# Substitutions in an antibody Fv against an Amphi-Trp domain protein

The starting design is an antibody Fv set against two strands, a helix and neighbouring loops of an Amphi-Trp domain-containing protein from Pseudomonadota. All structures and binding changes here come from a structure prediction model's assessment of each interface, not from measurement.

Target: MKSNTRFRHESLQDQKSIVSLLESISSGLAKGKISLEDEKGELIMSPQGLLRFKVSANKDDGQNKLNIRISWQDDPNLSEERNLKISD

Starting design: VH: QVQLVQSGAEVKETGESLNISCKVSGNDFDNRILSWVRQMPGNGLEWMGRIFPILSSINYRPSFQGHVTISADKSTSTAYLQWRSLKASDTAMYYCARTVPIDDKKRGVTGRKMIWGQGTMVTVSS VL: EIVMTQSPLTLPVTPGAPASISCRSSQSVVNENGNNRLDWYLQKPGQSPQLLIYLASYRFSGVPDRFSGSGSGTDFTLKISRVEAEDVGVYYCMQQLETPDFGQGTRLEIK

Here is the predicted structure of the unmutated complex.
């Protein structure tokens, strides 16, 4: 049975800091490995295959939100070479 | 492979300022927490504070707040621990330590370990 | 701040005998994922600390299997099944729920 592991972070950051965080996430996506860390925890994620990308935004009387969601499913068959057999 | 190389031993007098450094080789300096840990002679390890460079976030144990300053230079991958005015009680070994994730794929968890510098001995005479 | 209390503080051990070190925290070190944020480090004489056990019970790569960690919540134990001369040093438990706190250290000595 697979465990449910969460990493959650919340902080107030200026624009420059947000840009730096996004650049680090972008670099992780390109490498196929996103390493999240803060004082309370850490999580490594390995994006693979096609990634579902969702963006939503709203402006509501001076309250603004931008939500970005990236999701994917692991493919257990592509990650294991142990199933490869060689016979002579 | 991450290595932390600290500046050399210091012999100082009470009231002098001091800046010791910790240079981190490898990648991901900005994305990892770097801590300073004190070990007074004959005593155990004591966490002093940390810097998380990507968030520009610095936190201190309250007993060190105001006495030391932690900073970092991202362009040189170097962290600093600074005193404006040393006390005799500042005589200690000082370690920098950086977090590195442990990817435990078999257990489906992410662990964390510290990678430690070699230590900087600071001796303050009164 | 979480107070970490180790016992014993000095542990003389006959070579080849087992050893056991206790660590108690003043509050739970379990995070939101149910993991015990408790690590064990060994500081050999003249060296920087090195990781032995993470998340209470997982041996770090390269650590001999004579080292084992157990416990949960507030009570933790490090065991060495057969102490060797190279095991001499000071053992620290460390919690890392948010900010780290170390135990006082247990000095293991060969007798």
């Amino acid at each position: 049975m697979k465990s449910n592991t969460r990493f959650r972070h919340e902080s107030l950051q200026d624009q420059k800091s947000i840009v730096s965080l996004l650049e680090s996430i972008s670099s992780g996506l390109a490498k196929g490995k996103i390493s999240l860390e803060d004082e309370k925890g850490e999580l490594i994620m390995s994006p693979q295959g096609l990634l579902r990308f969702k963006v939503s935004a709203n402006k509501d009387d001076g309250q603004n939100k931008l939500n970005i969601r990236i999701s994917w499913q692991d493919d257990p068959n592509l990650s294991e070479e142990r199933n490869l057999k060689i016979s002579d | 492979q991450v290595q932390l190389v600290q500046s050399g031993a210091e012999v100082k007098e009470t009231g002098e300022s001091l800046n010791i450094s910790c240079k981190v080789s490898g990648n991901d300096f900005d994305n990892r927490i770097l801590s300073w840990v004190r070990q007074m002679p004959g005593n155990g390890l004591e966490w002093m504070g940390r810097i998380f460079p990507i968030l520009s976030s610095i936190n201190y144990r309250p007993s060190f707040q105001g006495h030391v300053t932690i900073s970092a230079d991202k362009s040189t991958s170097t962290a600093y621990l600074q005193w404006r005015s040393l006390k005799a009680s500042d005589t200690a070994m000082y370690y920098c330590a950086r977090t590195v994730p442990i990817d435990d794929k078999k257990r489906g968890v992410t662990g964390r370990k510290m990678i430690w510098g070699q230590g900087t001995m600071v001796t303050v005479s009164s | 701040e979480i107070v970490m209390t180790q016992s014993p503080l000095t542990l003389p051990v006959t070579p080849g005998a087992p050893a056991s070190i206790s660590c108690r925290s003043s509050q739970s070190v379990v995070n939101e994922n149910g993991n015990n944020r408790l690590d064990w480090y060994l500081q050999k004489p003249g060296q920087s600390p090195q990781l032995l056990i993470y998340l209470a019970s997982y041996r770090f790569s390269g650590v001999p299997d004579r080292f084992s960690g157990s416990g949960s919540g507030t009570d933790f134990t490090l065991k060495i099944s057969r102490v060797e001369a190279e095991d001499v040093g000071v053992y620290y438990c460390m919690q890392q729920l948010e900010t780290p706190d170390f135990g006082q250290g247990t000095r293991l000595e060969i007798k």

Numbering runs sequentially along each chain. Binder residues are marked heavy or light; unmarked residues are the target's.

Heavy CDR-H1 and CDR-H3 meet the strands bearing Glu37, Glu42 and Ile44, while CDR-H2 reaches the helix at Ser20 and Leu21. The light chain contacts Arg8, Lys40 and Glu42. Each candidate is built on and compared with the template, the best design so far.

## 1. Heavy P101L

Heavy Pro101, in CDR-H3, packs against Ile44. Is P101L harmful or helpful to the complex?

Prediction: Helpful, and this becomes the template. Leucine keeps Ile44 and adds Ser35 and Glu42. Its longer side chain probably covers the strands better, outweighing hydrogen bonds lost by heavy Arg32 and heavy Ile33.

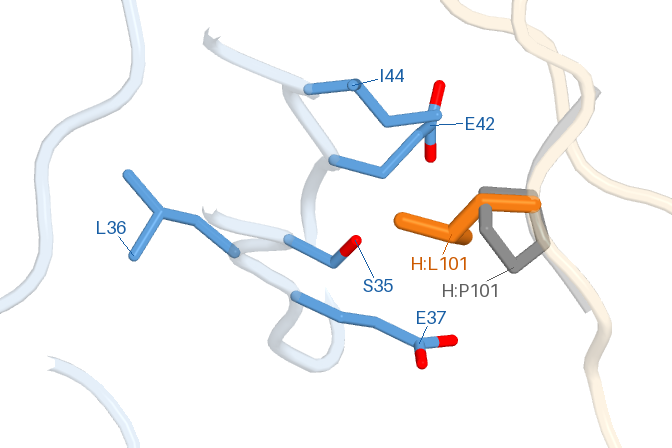
Heavy P101L beside Ser35, Glu42 and Ile44, with the old side chain gray, the new one orange and target residues blue. In every panel, a dashed line is a polar contact in that particular model; the text follows the consensus of the predictions, so the two can differ.

## 2. Heavy F52N + G111R

Heavy Phe52 rests on Glu37 and Asp38; heavy Gly111 grazes Glu42. Suppose both substitutions are introduced. What happens to binding?

Prediction: It probably weakens. Neither new residue holds a steady contact. Lost packing at heavy 52 is a plausible cause, though the arginine may contribute.

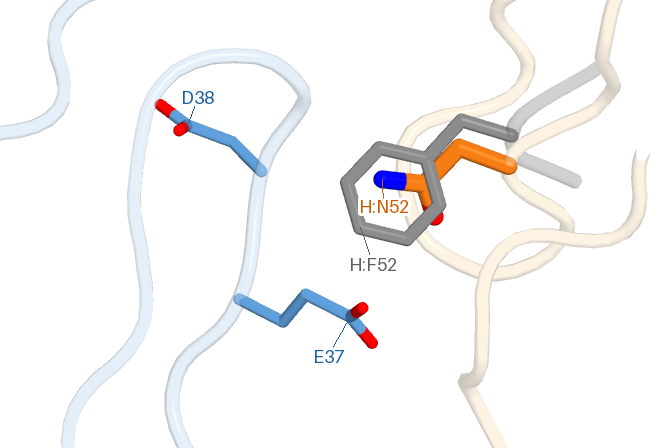
Heavy F52N near Glu37 and Asp38.

## 3. Heavy I54T + L55F + T110K

Heavy Ile54 and heavy Leu55 both touch Leu21. Heavy Thr110 lies along Glu42, Leu43 and Ile44, hydrogen-bonding to the Ile44 backbone. How would you characterise this candidate's effect?

Prediction: Very unfavourable. The model cannot place the Fv confidently. Disturbing helix and strand contacts together may be too much.

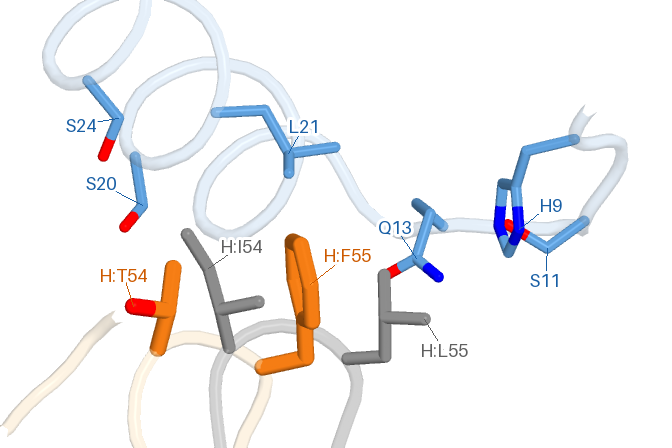
Heavy L55F + I54T near Gln13, Ser20 and Leu21.

## 4. Heavy L101W + light R37W

Heavy Leu101 covers Ser35, Glu42 and Ile44; light Arg37 forms a salt bridge with Glu42. Is this candidate worth pursuing?

Prediction: No, it binds far worse, with no reliable pose. Tryptophan cannot replace the salt bridge, and two bulky rings may crowd the strands.

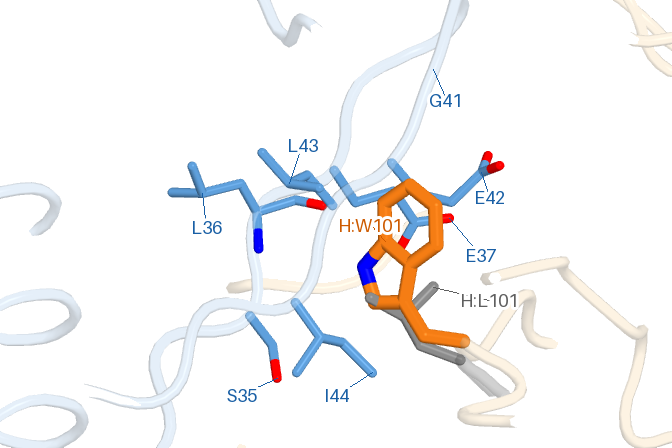
Heavy L101W, overlaid on the template's pose, near Ser35, Glu42 and Ile44.

## 5. Heavy R107W + light R37H

Heavy Arg107 has no steady contact, while light Arg37 pairs with Glu42. If both are substituted, does binding go down?

Prediction: Yes, sharply, and the pose becomes uncertain. Shorter, mostly neutral histidine probably loses the salt bridge, although the tryptophan is not cleared of blame.

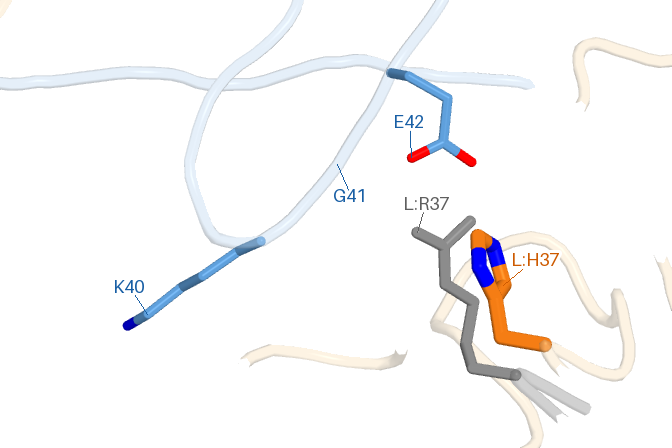
Light R37H near Lys40, Gly41 and Glu42.

## 6. Heavy I33N + L101R

Heavy Ile33 packs against Glu37 and Asp38, and heavy Leu101 against Ser35, Glu42 and Ile44. In which direction does this pair push binding?

Prediction: Steeply downward, with no convincing complex. Both substitutions put polar groups where nonpolar ones packed, which may be costly even on an acidic surface.

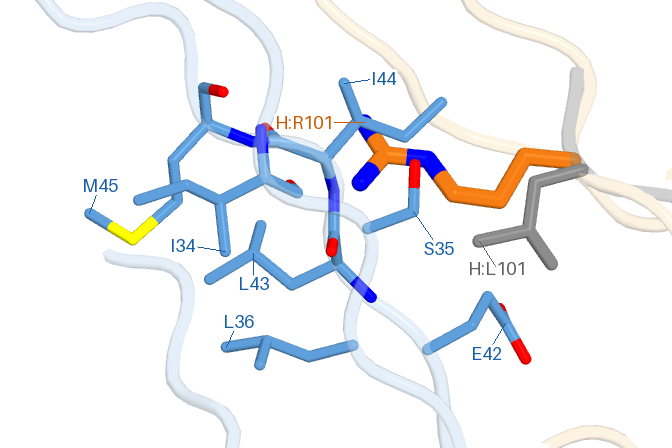
Heavy L101R, overlaid on the template's pose, near Ser35, Glu42 and Ile44.

## 7. Heavy R32H

Heavy Arg32, in CDR-H1, forms a salt bridge with Glu37. Is R32H harmful or helpful?

Prediction: Very harmful. This substitution alone leaves the model without a dependable pose, suggesting that Glu37 needs arginine's reach and charge.

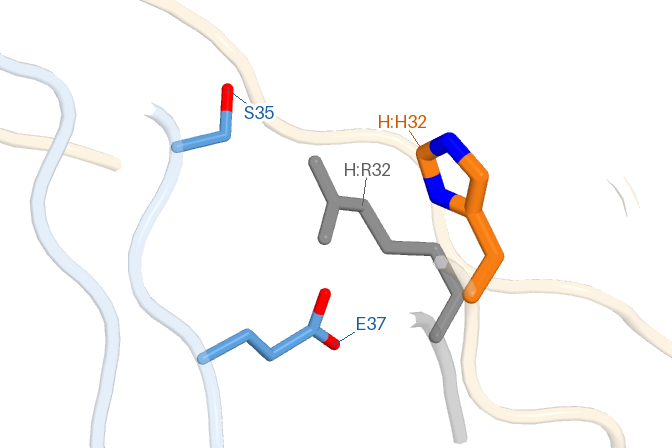
Heavy R32H near Ser35 and Glu37.

## 8. Heavy T99I + R112K

Heavy Thr99 hydrogen-bonds to Glu37. Heavy Arg112 bridges Glu37 and Glu42 and bonds to the backbone of Asp38 and Gly41. Suppose both are substituted. What happens?

Prediction: Binding likely weakens greatly, and no clear pose emerges. Isoleucine cannot make the side-chain hydrogen bond, and lysine, though positive, lacks arginine's broad array of donors. Either could be responsible.

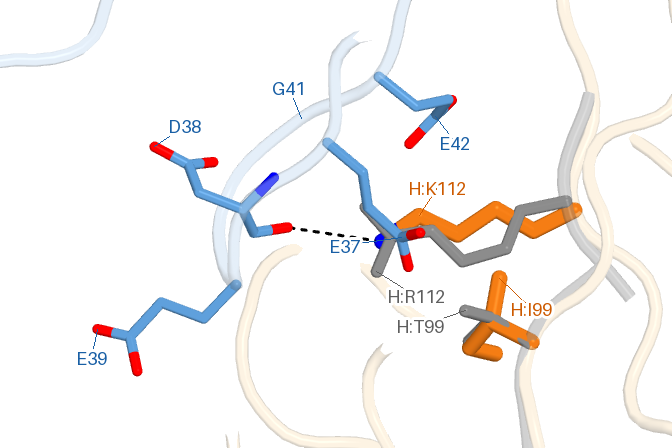
Heavy R112K + T99I near Glu37, Asp38, Gly41 and Glu42.

## 9. Heavy N31L + D103E + R107N

Heavy Asn31 hydrogen-bonds to Ser24, heavy Asp103 touches Ile44, and heavy Arg107 has no steady partner. How would you characterise the effect?

Prediction: Unfavourable. Heavy Glu103 gains a salt bridge with Lys33 and a hydrogen bond to Ser46, and heavy Asn107 brushes Lys2, but heavy Leu31 only packs against Ser24. That lost hydrogen bond may matter; the contacts do not settle it.

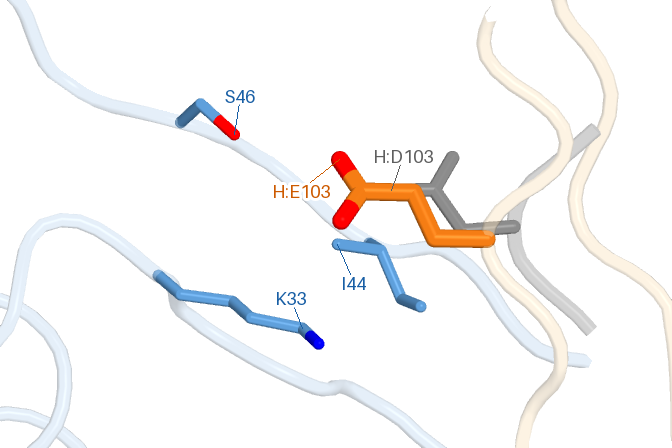
Heavy D103E near Lys33, Ile44 and Ser46.

## 10. Heavy R112I + light R37S

Both arginines form salt bridges with Glu42, and heavy Arg112 also holds Glu37. Is this candidate worth pursuing?

Prediction: No, it binds much worse and has no trustworthy pose. Removing both charges presumably leaves Glu42 without a partner.

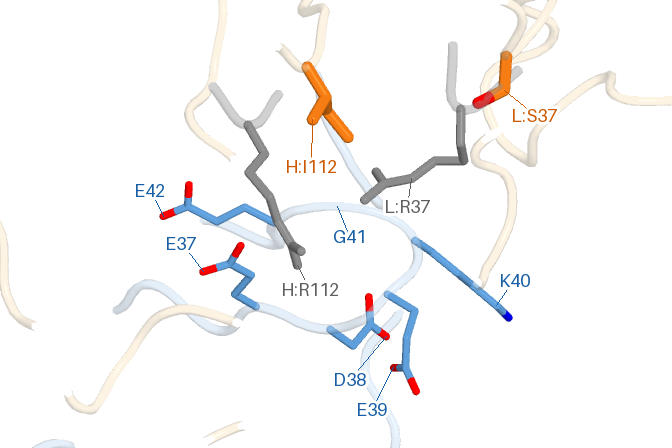
Heavy R112I + light R37S near Glu37 and Glu42.

## 11. Heavy N31Q + T99N

Heavy Asn31 hydrogen-bonds to Ser24, and heavy Thr99 to Glu37. If both are substituted, does binding go down?

Prediction: No, it goes up, and this becomes the template. Both hydrogen bonds survive, and the longer heavy Gln31 also packs against Ser24. The amides may simply fit better, but neither can be credited alone.

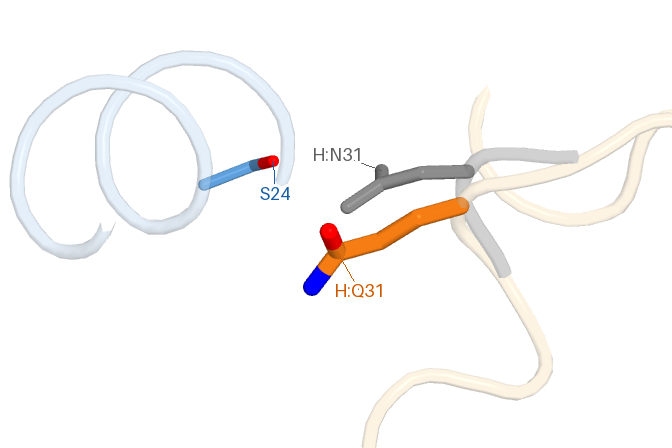
Heavy N31Q beside Ser24.

## 12. Heavy K106E

Heavy Lys106, in CDR-H3, makes no lasting target contact. In which direction does K106E push binding?

Prediction: Nowhere much, so the template stays. Glutamate finds no partner either, which probably explains why reversing the charge matters so little.

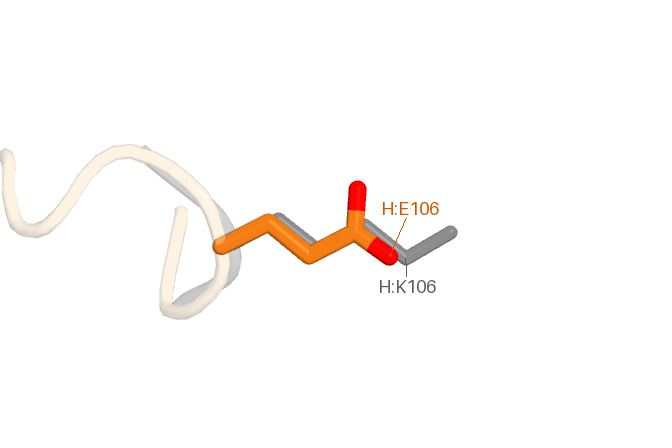
Heavy K106E, with no target residue close enough to draw.

## 13. Heavy F52L + K106E + G111A

Heavy Phe52 packs against Glu37 and Asp38, heavy Lys106 has no partner, and heavy Gly111 skims Glu42. Is this combination harmful or helpful?

Prediction: Helpful, and all three substitutions enter the template. Heavy Leu52 keeps only Asp38, and heavy Ala111 still skims Glu42. Nearby, heavy Arg32 gains packing against Glu37 and a bond to the Ser35 backbone, while heavy Leu55 reaches His9. Since K106E alone is neutral, the other substitutions probably let the loops settle better.

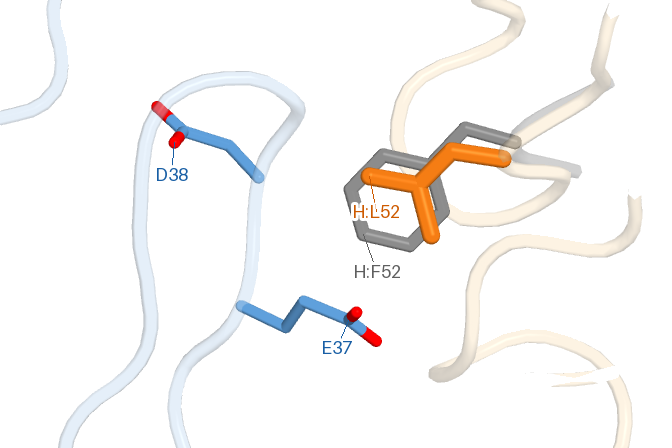
Heavy F52L near Glu37 and Asp38.

## 14. Heavy N99V

Heavy Asn99 packs against Glu37 and hydrogen-bonds to it. Suppose N99V is introduced. What happens?

Prediction: Binding probably weakens greatly. Valine keeps the packing but loses the hydrogen bond, and heavy Arg32 lets go of Ser35. Glu37 appears to need a donor here, which threonine and asparagine both supply.

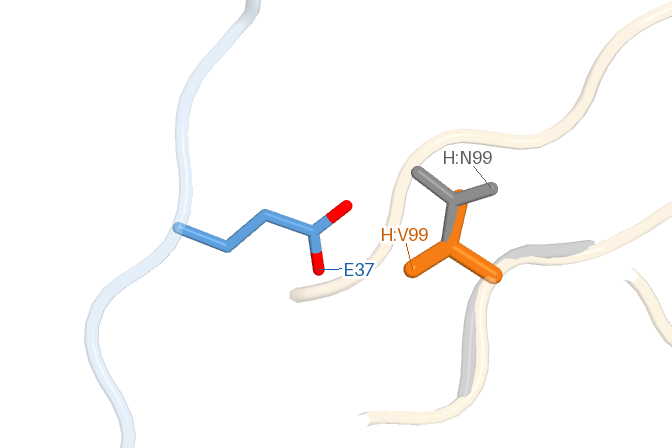
Heavy N99V beside Glu37.

## 15. Heavy L55N + L101Y + D103L

Heavy Leu55 packs against His9 and Leu21, heavy Leu101 against Ser35, Glu42 and Ile44, and heavy Asp103 against Ile44. How would you characterise the effect?

Prediction: Strongly unfavourable, with no settled pose. Asparagine may suit Leu21 poorly, and tyrosine may be too large for the strand surface; their separate effects are unknown.

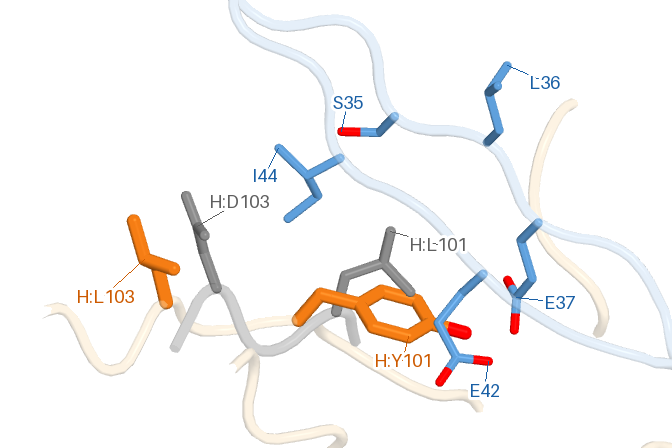
Heavy L101Y + D103L, overlaid on the template's pose, near Ser35, Glu42 and Ile44.

## 16. Heavy R32G

Heavy Arg32 pairs with Glu37 and bonds to the Ser35 backbone. Is R32G worth pursuing?

Prediction: No, it binds far worse. Glycine hardly reaches Glu37, and heavy Ile33 loses its backbone hydrogen bond to that residue. As with histidine, the missing salt bridge is the likely cause.

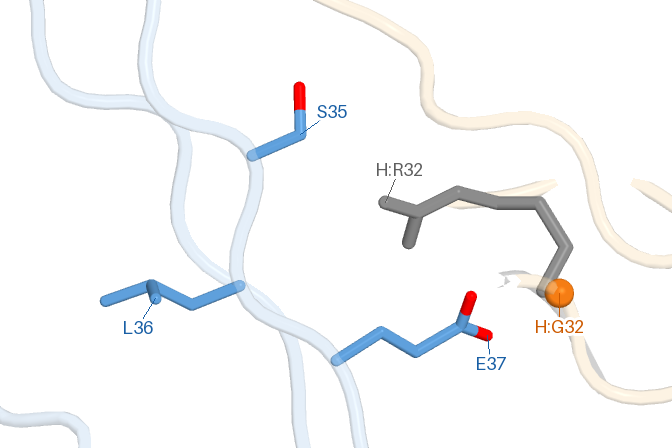
Heavy R32G near Ser35, Leu36 and Glu37.

## 17. Heavy L52V + R112Q + light R37G

Heavy Leu52 touches Asp38, heavy Arg112 bridges Glu37 and Glu42, and light Arg37 pairs with Glu42. If all three are substituted, does binding go down?

Prediction: Yes, steeply, and the Fv has no assured placement. Neither glutamine nor glycine supplies the charge these glutamates seem to need.

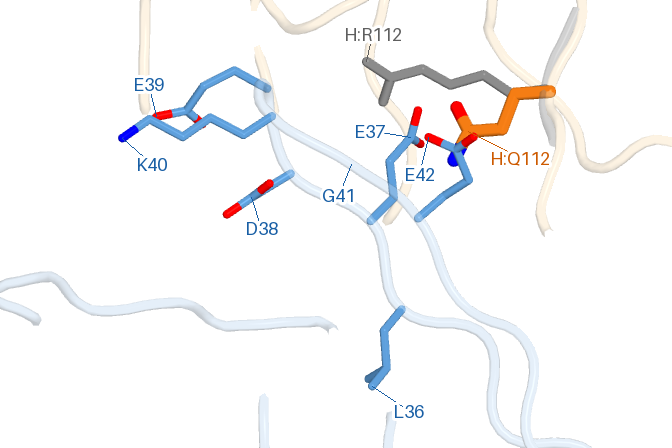
Heavy R112Q, overlaid on the template's pose, near Glu37, Asp38, Glu39 and Glu42.

## What this target wants

The best design is candidate 13, carrying heavy N31Q + F52L + T99N + P101L + K106E + G111A. It is predicted to bind far better than the start, with moderate confidence in the interface.

Final design: VH: QVQLVQSGAEVKETGESLNISCKVSGNDFDQRILSWVRQMPGNGLEWMGRILPILSSINYRPSFQGHVTISADKSTSTAYLQWRSLKASDTAMYYCARNVLIDDKERGVTARKMIWGQGTMVTVSS VL: EIVMTQSPLTLPVTPGAPASISCRSSQSVVNENGNNRLDWYLQKPGQSPQLLIYLASYRFSGVPDRFSGSGSGTDFTLKISRVEAEDVGVYYCMQQLETPDFGQGTRLEIK

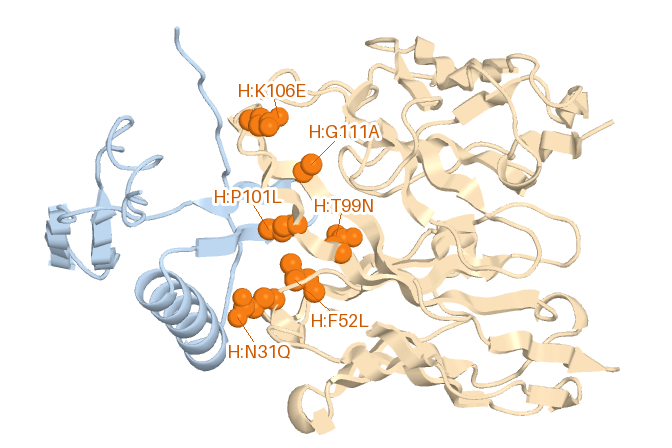
The final complex, target pale blue and binder pale orange, with side chains that differ from the start as orange spheres.

The predictions favour surrounding Glu37 and Glu42 with positive charges and hydrogen-bond donors. The clearest evidence, from single substitutions, supports arginine at heavy 32 and a small donor such as asparagine at heavy 99. Arginines at heavy 112 and light 37 also appear important, though neither is changed alone.

Around that core, they favour mid-sized nonpolar side chains: leucine at heavy 101 over Ile44 and, less certainly, leucine at heavy 52 and the existing heavy Ile54 and Leu55 against Leu21. Heavy 31 seems to prefer an amide for Ser24, while heavy 106 accepts either charge.

They argue against removing the interface arginines, making heavy 99 nonpolar, or placing large aromatic or charged side chains at heavy 101, although that last warning rests on combined substitutions.